Q: What surface does this minibinder cover on its target, a polyketide cyclase from Actinomycetes?

Target sequence: MRRSEVSTSALGPVPVAEAWERYADPSRWADWAPHLRRVELDGVPAGGSSRLHAGMSGRVHGRLGLAVDFVVDAVDEPARTWSWTVRLVRPVPGPFRLDLHHTLVEVPDDTGTSTVAGLVLRGPAPVVLAYRPVARWALRRLVS

Starting binder: MKLTEEQKKKLKKRLKKVVKELMKEFGLDEDDEDDREFAEGIYFLLYAIMMLNEEVYEAFFKQ

Structure prediction before any mutation:
């Protein structure tokens, strides 16, 4: 299966530091990305939280009976970038892996500053092409 | 391809219904371009997953 790399981004008025905290706290992911119903972190009791860090792993329970397992590959808080890998586990383990690289960049605008949330997706072409608009929709919510 | 034409037709019909219910749940507007693209993305993502792995198709229709 051929792997492809695609990217997307969204611009919005949320300050870059707040947008970063929305990424850095997985318990908040469902607030801006409602297609991710809840996040379960390995080694953290249900209902608990942990700050995003390299080596963190868990399970994202999505809508429609889907779930993925994930591992956080890298986090750079000063640069406001992070990367993770996800694999389908429910309804059955899938044959694909999706690699995601997130960036946040502060940009000037007419009223002060805004944030561009960027995402690079790498994986099977049908999956990344279909997920790109889903991801962009969520990124708009992250920075809005 | 492992899915028959009948199975593909059944899948497409079911996915259209699923996406319609999802749009209602999230309060999405069909007249909004971004909401339409989100809904289309979900549809094609689910379709791709099931075409890539027929076990996913079978599990989906067992519910």
């Amino acid at each position: 299966m051929r792997r492809s790399e695609v990217s997307t981004s969204a611009l919005g008025p949320v300050p870059v530091a707040e947008a970063w905290e929305r990424y850095a706290d997985p318990s908040r992911w469902a607030d801006w990305a409602p297609h991710l119903r809840r996040v379960e972190l390995d080694g953290v009791p249900a209902g608990g939280s942990s700050r995003l860090h390299a080596g963190m792993s868990g399970r994202v329970h999505g809508r429609l009976g889907l779930a993925v397992d994930f591992v956080v590959d890298a986090v750079d808080e000063p640069a406001r970038t992070w990367s993770w890998t996800v694999r389908l586990v429910r309804p059955v383990p899938g044959p694909f892996r999706l690699d995601l690289h997130h960036t946040l960049v502060e940009v000037p605008d007419d009223t002060g500053t805004s944030t561009v949330a960027g995402l690079v997706l790498r994986g099977p072409a049908p999956v990344v092409l279909a997920y790109r608009p889903v991801a962009r929709w969520a990124l708009r919510r992250l920075v809005s | 391809m492992k899915l028959t034409e009948e199975q593909k037709k059944k899948l497409k019909k079911r996915l259209k219904k699923v996406v319609k219910e999802l749009m209602k749940e999230f309060g999405l507007d069909e007249d909004d371009e971004d909401d339409r693209e989100f809904a289309e993305g979900i549809y094609f993502l689910l379709y791709a997953i099931m075409m890539l792995n027929e076990e996913v198709y079978e599990a989906f229709f067992k519910q």

A: It covers a largely hydrophobic patch: the target helix bearing V127, V134 and W137, plus nearby strands and loops, with R63 and R140 adding positive charge. All structures and binding effects here are model predictions, not experimental findings. Each variant is compared with the parent sequence, the best design so far.

Q: Binder L22 grazes target R63, and binder L46 rests on target L64 and L66. What do L22K and L46V do together?

A: They are expected to reduce affinity greatly, and the model finds no reliable pose. Lost hydrophobic packing may be responsible, though the two effects cannot be separated. Neither is kept.

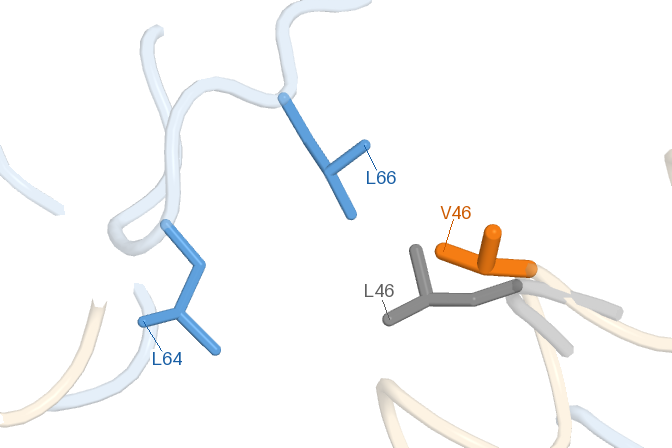
L46V beside target L64 and L66, with the old side chain gray, the new one orange and target residues blue. Each close-up shows one of several predicted models, with close polar atoms joined by dashes; the text goes by what most predictions agree on, which may be fewer bonds.

Q: What about L45F, where the binder's second helix meets target V127?

A: This variant comes out ahead in the prediction and becomes the parent sequence. F45 keeps target V127 and adds Y131. Binder A48 also gains target V127, while binder L46 loses target L66. The larger ring probably fills this hydrophobic space better.

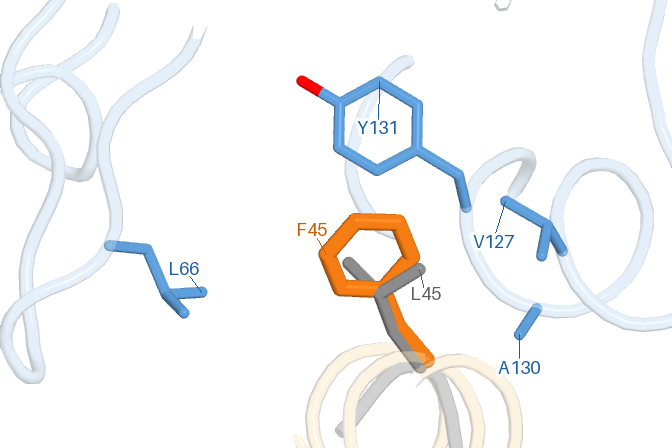
L45F with target L66, V127, A130 and Y131.

Q: Binder loop residue L28 lies against target W137, and V56, in the binder's third helix, against target P91 and V92. How does L28Y with V56F fare?

A: It falls far behind in the prediction and is dropped. Y28 has no steady target contact, while F56 touches target L66 and P91. Either ring may be too bulky for its site.

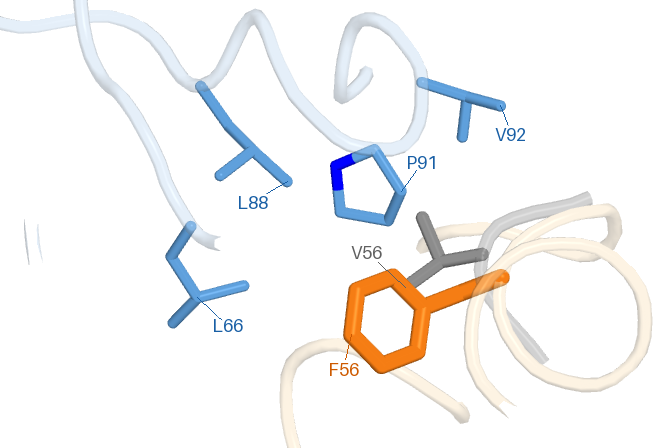
V56F with target L66, L88, P91 and V92.

Q: Binder D34 forms salt bridges with target R136 and R140, and binder F44 brushes target A130. What happens with D34G and F44I?

A: Binding is much less likely, by the model, so both are discarded. No dependable pose emerges. Glycine removes the charge and may loosen the second helix, but F44I could also contribute.

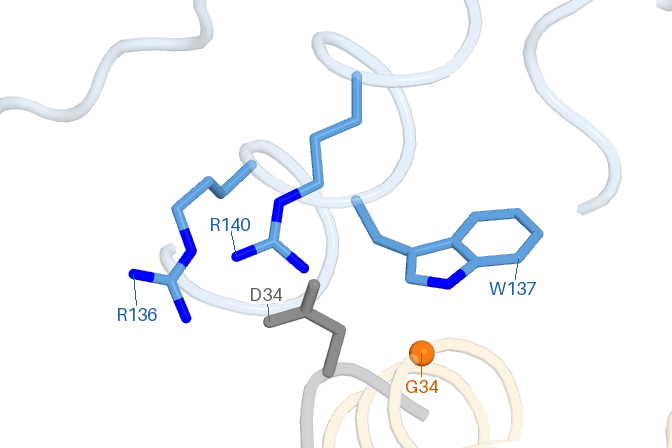
D34G with target R136, W137 and R140.

Q: And D35E with E37G? Binder D35 hydrogen-bonds to target W137, while binder E37 skims target P133 and R136.

A: Predicted affinity is about unchanged, and the parent sequence stays. E35 rests against target W137 without the hydrogen bond, and G37 grazes target P133. New contacts may compensate: binder D32 pairs with target R140, and binder F38 reaches target P34 and H35.

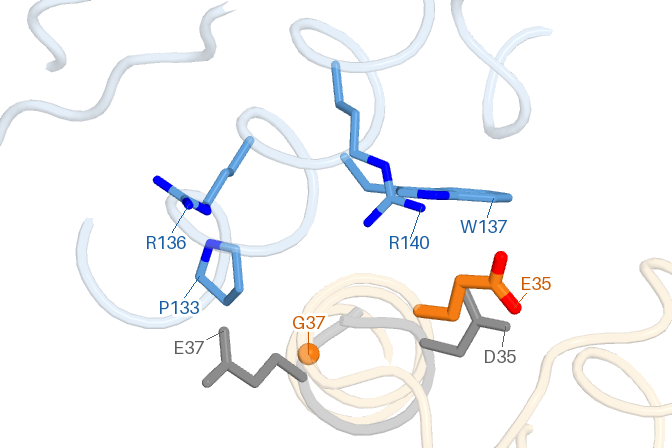
D35E and E37G with target P133, R136, W137 and R140.

Q: Binder L46 now sits against target L64. What does L46K do?

A: It is expected to reduce affinity sharply and is not kept. K46 hardly reaches L64, and although some contacts form elsewhere, binder V18, L28 and N53 each lose one. A charge probably suits this hydrophobic spot poorly.

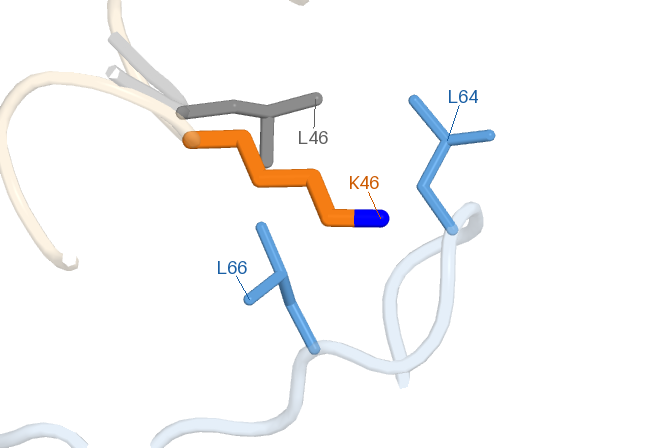
L46K with target L64 and L66.

Q: What does D35E do alone, at the binder's hydrogen bond to target W137?

A: The variant comes out behind in the prediction, so D35 stays. E35 holds no steady target contact, suggesting that the extra methylene misplaces the hydrogen-bonding group. E37G apparently offsets that cost in the earlier pair.

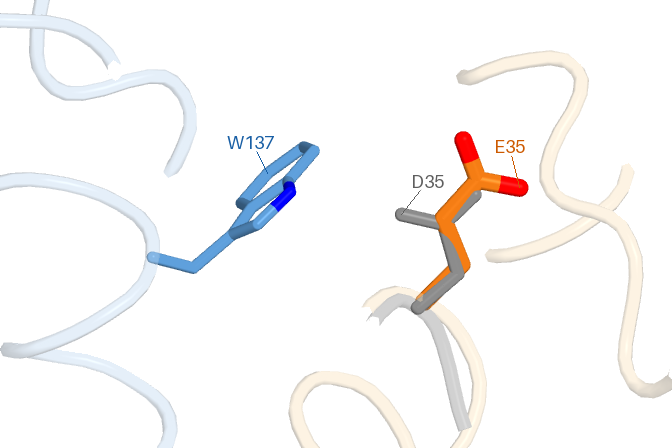
D35E with target W137.

Q: How about I42L, where the binder's second helix presses on target V134?

A: By the model, it is less likely to bind, and it is set aside. L42 only brushes target A130 and V134, although binder F45 gains A130. Leucine matches isoleucine in size, so branching probably decides the fit.

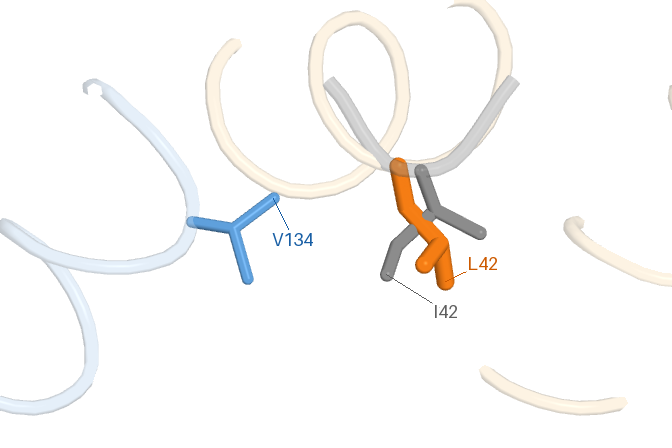
I42L with target V134.

Q: Binder F38 lies against target V134 and W137. What follows from F38R?

A: A large loss of affinity is expected, so F38 remains. The model cannot place this binder with confidence. Arginine likely gives up aromatic packing while bringing positive charge near the target's arginines.

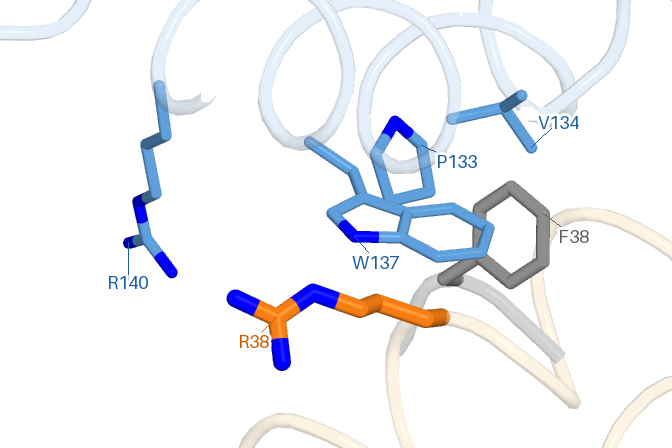
F38R with target P133, V134, W137 and R140.

Q: And I49A, at the binder's contact with target F96?

A: It comes out far behind in the prediction and is dropped. There is no settled pose; alanine is presumably too short to reach F96, leaving a hydrophobic gap.

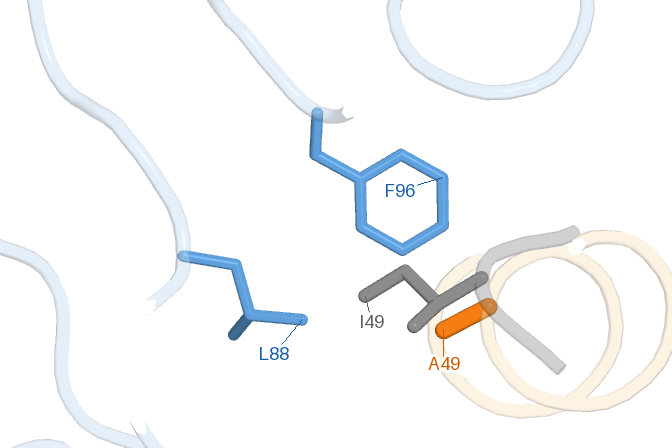
I49A with target L88 and F96.

Q: Binder L52 ends the second helix, touching target M1 and P124. What does L52F change?

A: This mutation is expected to reduce affinity, so leucine stays. F52 keeps both contacts and adds target V127, while binder L46 regains target L66 and binder N53 loses target P95. These contacts do not clearly explain the decline.

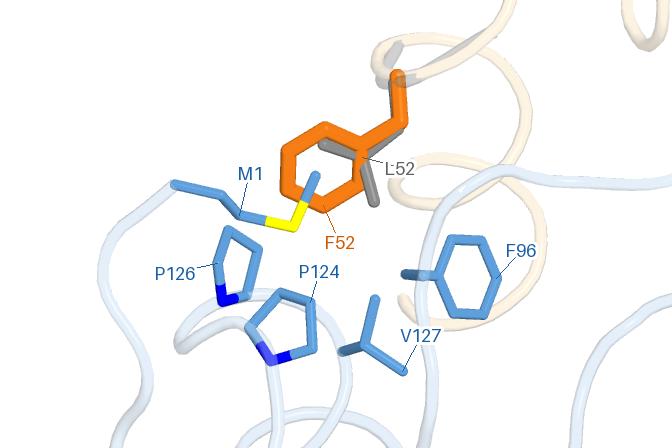
L52F with target M1, F96, P124, P126 and V127.

Q: Binder loop residue N53 hydrogen-bonds to the backbone of target P93 and leans on P95. What about N53M?

A: The model makes binding far less likely, and the mutation is discarded. No reliable pose forms. Methionine cannot donate a side-chain hydrogen bond, which may release the target loop.

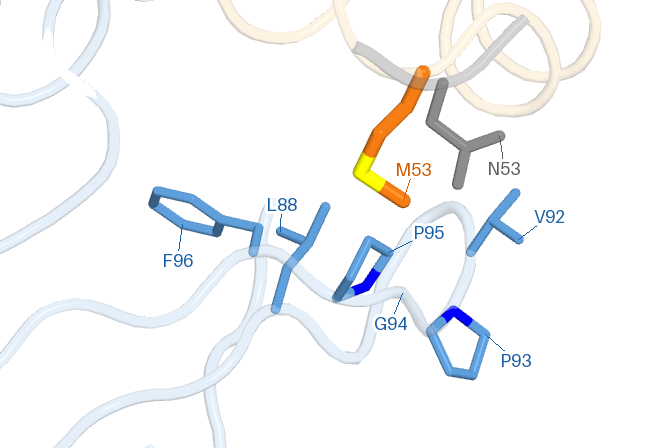
N53M with target L88, V92, P93, G94, P95 and F96.

Q: What if binder D35, the hydrogen-bond partner of target W137, takes the mutation D35N?

A: That is expected to enhance affinity, and it joins L45F in the parent sequence. N35 keeps the bond, and binder L22 settles against target R63. Unlike glutamate, asparagine preserves aspartate's reach, and its neutral amide may be easier to shield from water.

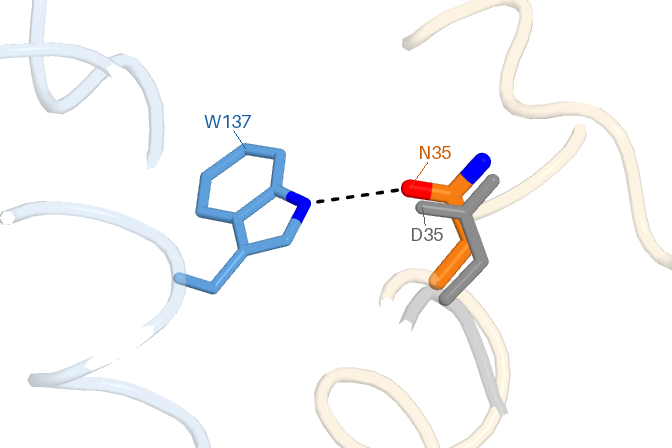
D35N with target W137.

Q: Binder V18 contacts target L64, and binder I49 now contacts target L66 and F96. How do V18K and I49Y fare together?

A: They land far behind in the prediction, with no trustworthy pose, and neither is retained. A charge beside L64, crowding near F96, or both could be the cause.

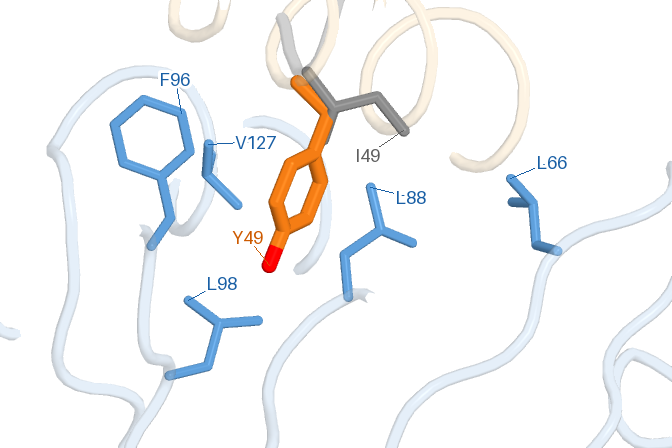
I49Y with target L66, L88, F96, L98 and V127.

Q: What about D34E with A59M? Binder D34 forms a salt bridge with target R140, and binder A59 touches target P91.

A: This variant is much less likely to bind, by the model, and is dropped. E34 keeps the bridge, M59 adds target V92, and binder I49 loses target L66. Such modest changes leave the large drop unexplained.

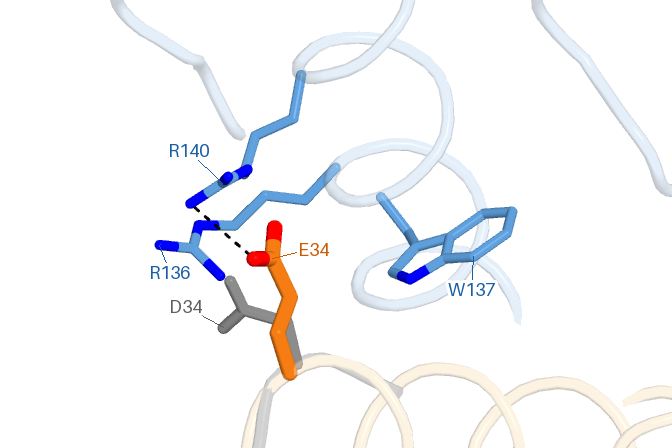
D34E with target R136, W137 and R140.

Q: In the binder's first helix, F26 touches target P34, H35 and R63; binder F61 has no steady target contact. What do F26L and F61K do?

A: Together they are expected to enhance affinity greatly, and both enter the parent sequence. L26 keeps target P34 and R63, while K61 still has no steady partner. Binder F38 takes up target H35 and binder L22 gains target L64, though binder I49 loses target L66. The smaller leucine may let its neighbours settle, and lysine may suit an exposed position, but neither mutation can be credited alone.

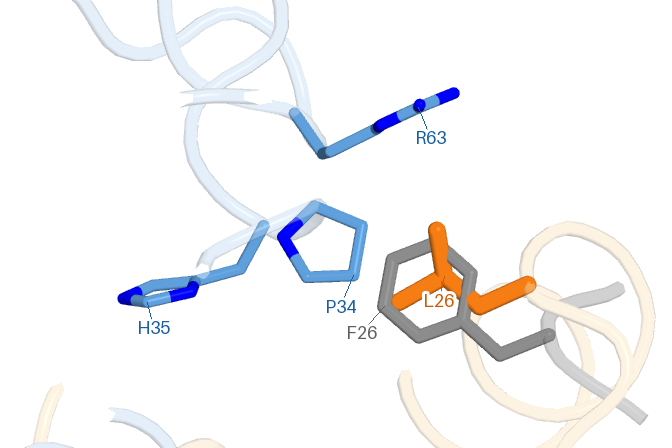
F26L with target P34, H35 and R63.

Q: Binder N53 now only skims target V92 through P95, and binder V56 brushes target L88, P91 and V92. What happens with N53A and V56A?

A: The pair comes out behind in the prediction and is not kept. A53 grazes target P95, A56 grazes target P91 and V92, and binder L46 shifts from target L64 to L66. Even light contacts along this target loop may help position the binder.

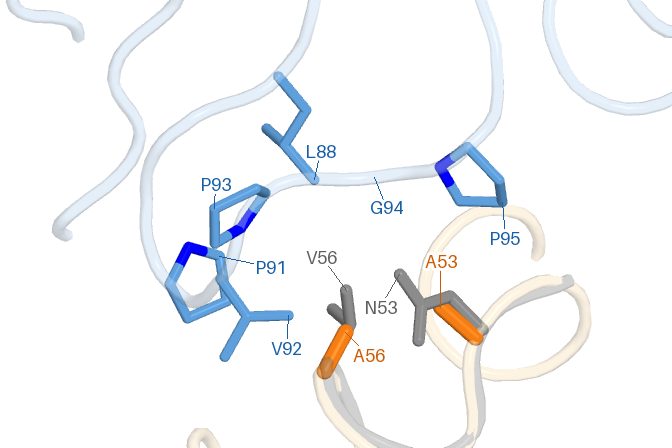
N53A and V56A with target L88 and P91 through P95.

Q: Binder F38 now rests on target H35, V134 and W137. What does F38Y do?

A: It comes out about level in the prediction, so the parent sequence stands. Y38 keeps that packing and hydrogen-bonds to the side chain and backbone of target H35, while binder I49 regains target L66. The cost of stripping water from the hydroxyl may cancel the gain.

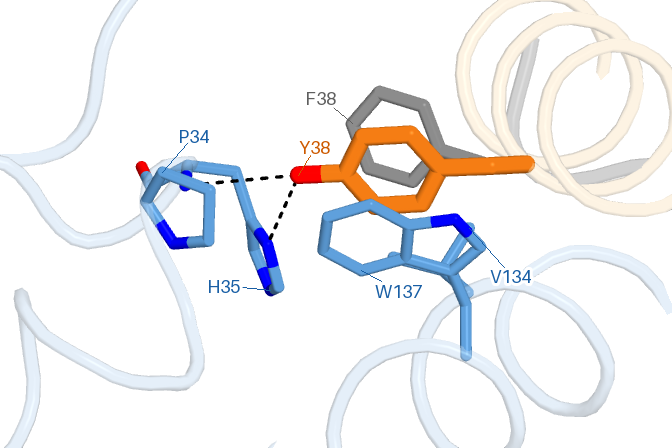
F38Y with target P34, H35, V134 and W137.

Q: Which design is best overall?

A: The one carrying F26L, D35N, L45F and F61K. It comes out far ahead of the starting binder in the prediction, with a confidently modelled interface.

Final binder: MKLTEEQKKKLKKRLKKVVKELMKELGLDEDDEDNREFAEGIYFFLYAIMMLNEEVYEAFKKQ

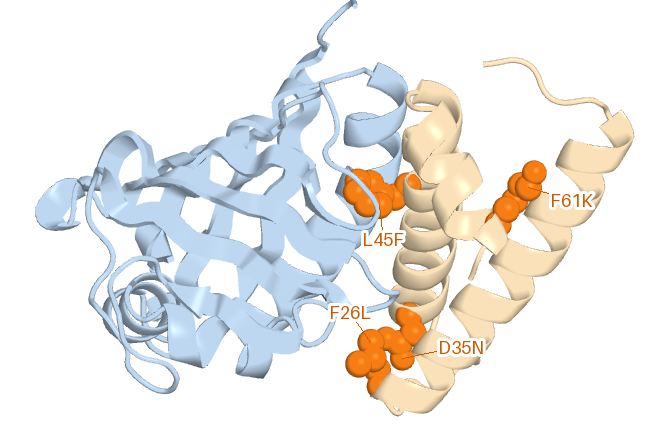
The final complex, with the target pale blue, the binder pale orange and the mutated side chains as orange spheres.

Q: What does this target want from a binder?

A: The predictions favor a closely fitted hydrophobic face on the binder's second helix. That means aromatic rings at 38, against target H35, V134 and W137, and at 45, against target V127 and Y131. It also means isoleucine at 42 for target V134, leucine at 46 for target L64, isoleucine at 49 for target F96, and leucine at 52 for target M1 and P124.

Around that face, they favor a short, neutral hydrogen-bonding side chain at binder position 35, the L26 and K61 combination, and keeping binder N53. Binder E25, D34 and E37 pair with target R63, R140 and R136 in the final model, though their separate worth is untested.

The predictions disfavor positive charge at binder positions 38 and 46, alanine at 49, leucine at 42, glutamate alone at 35, phenylalanine at 52 and methionine at 53. Added contacts do not by themselves raise predicted affinity.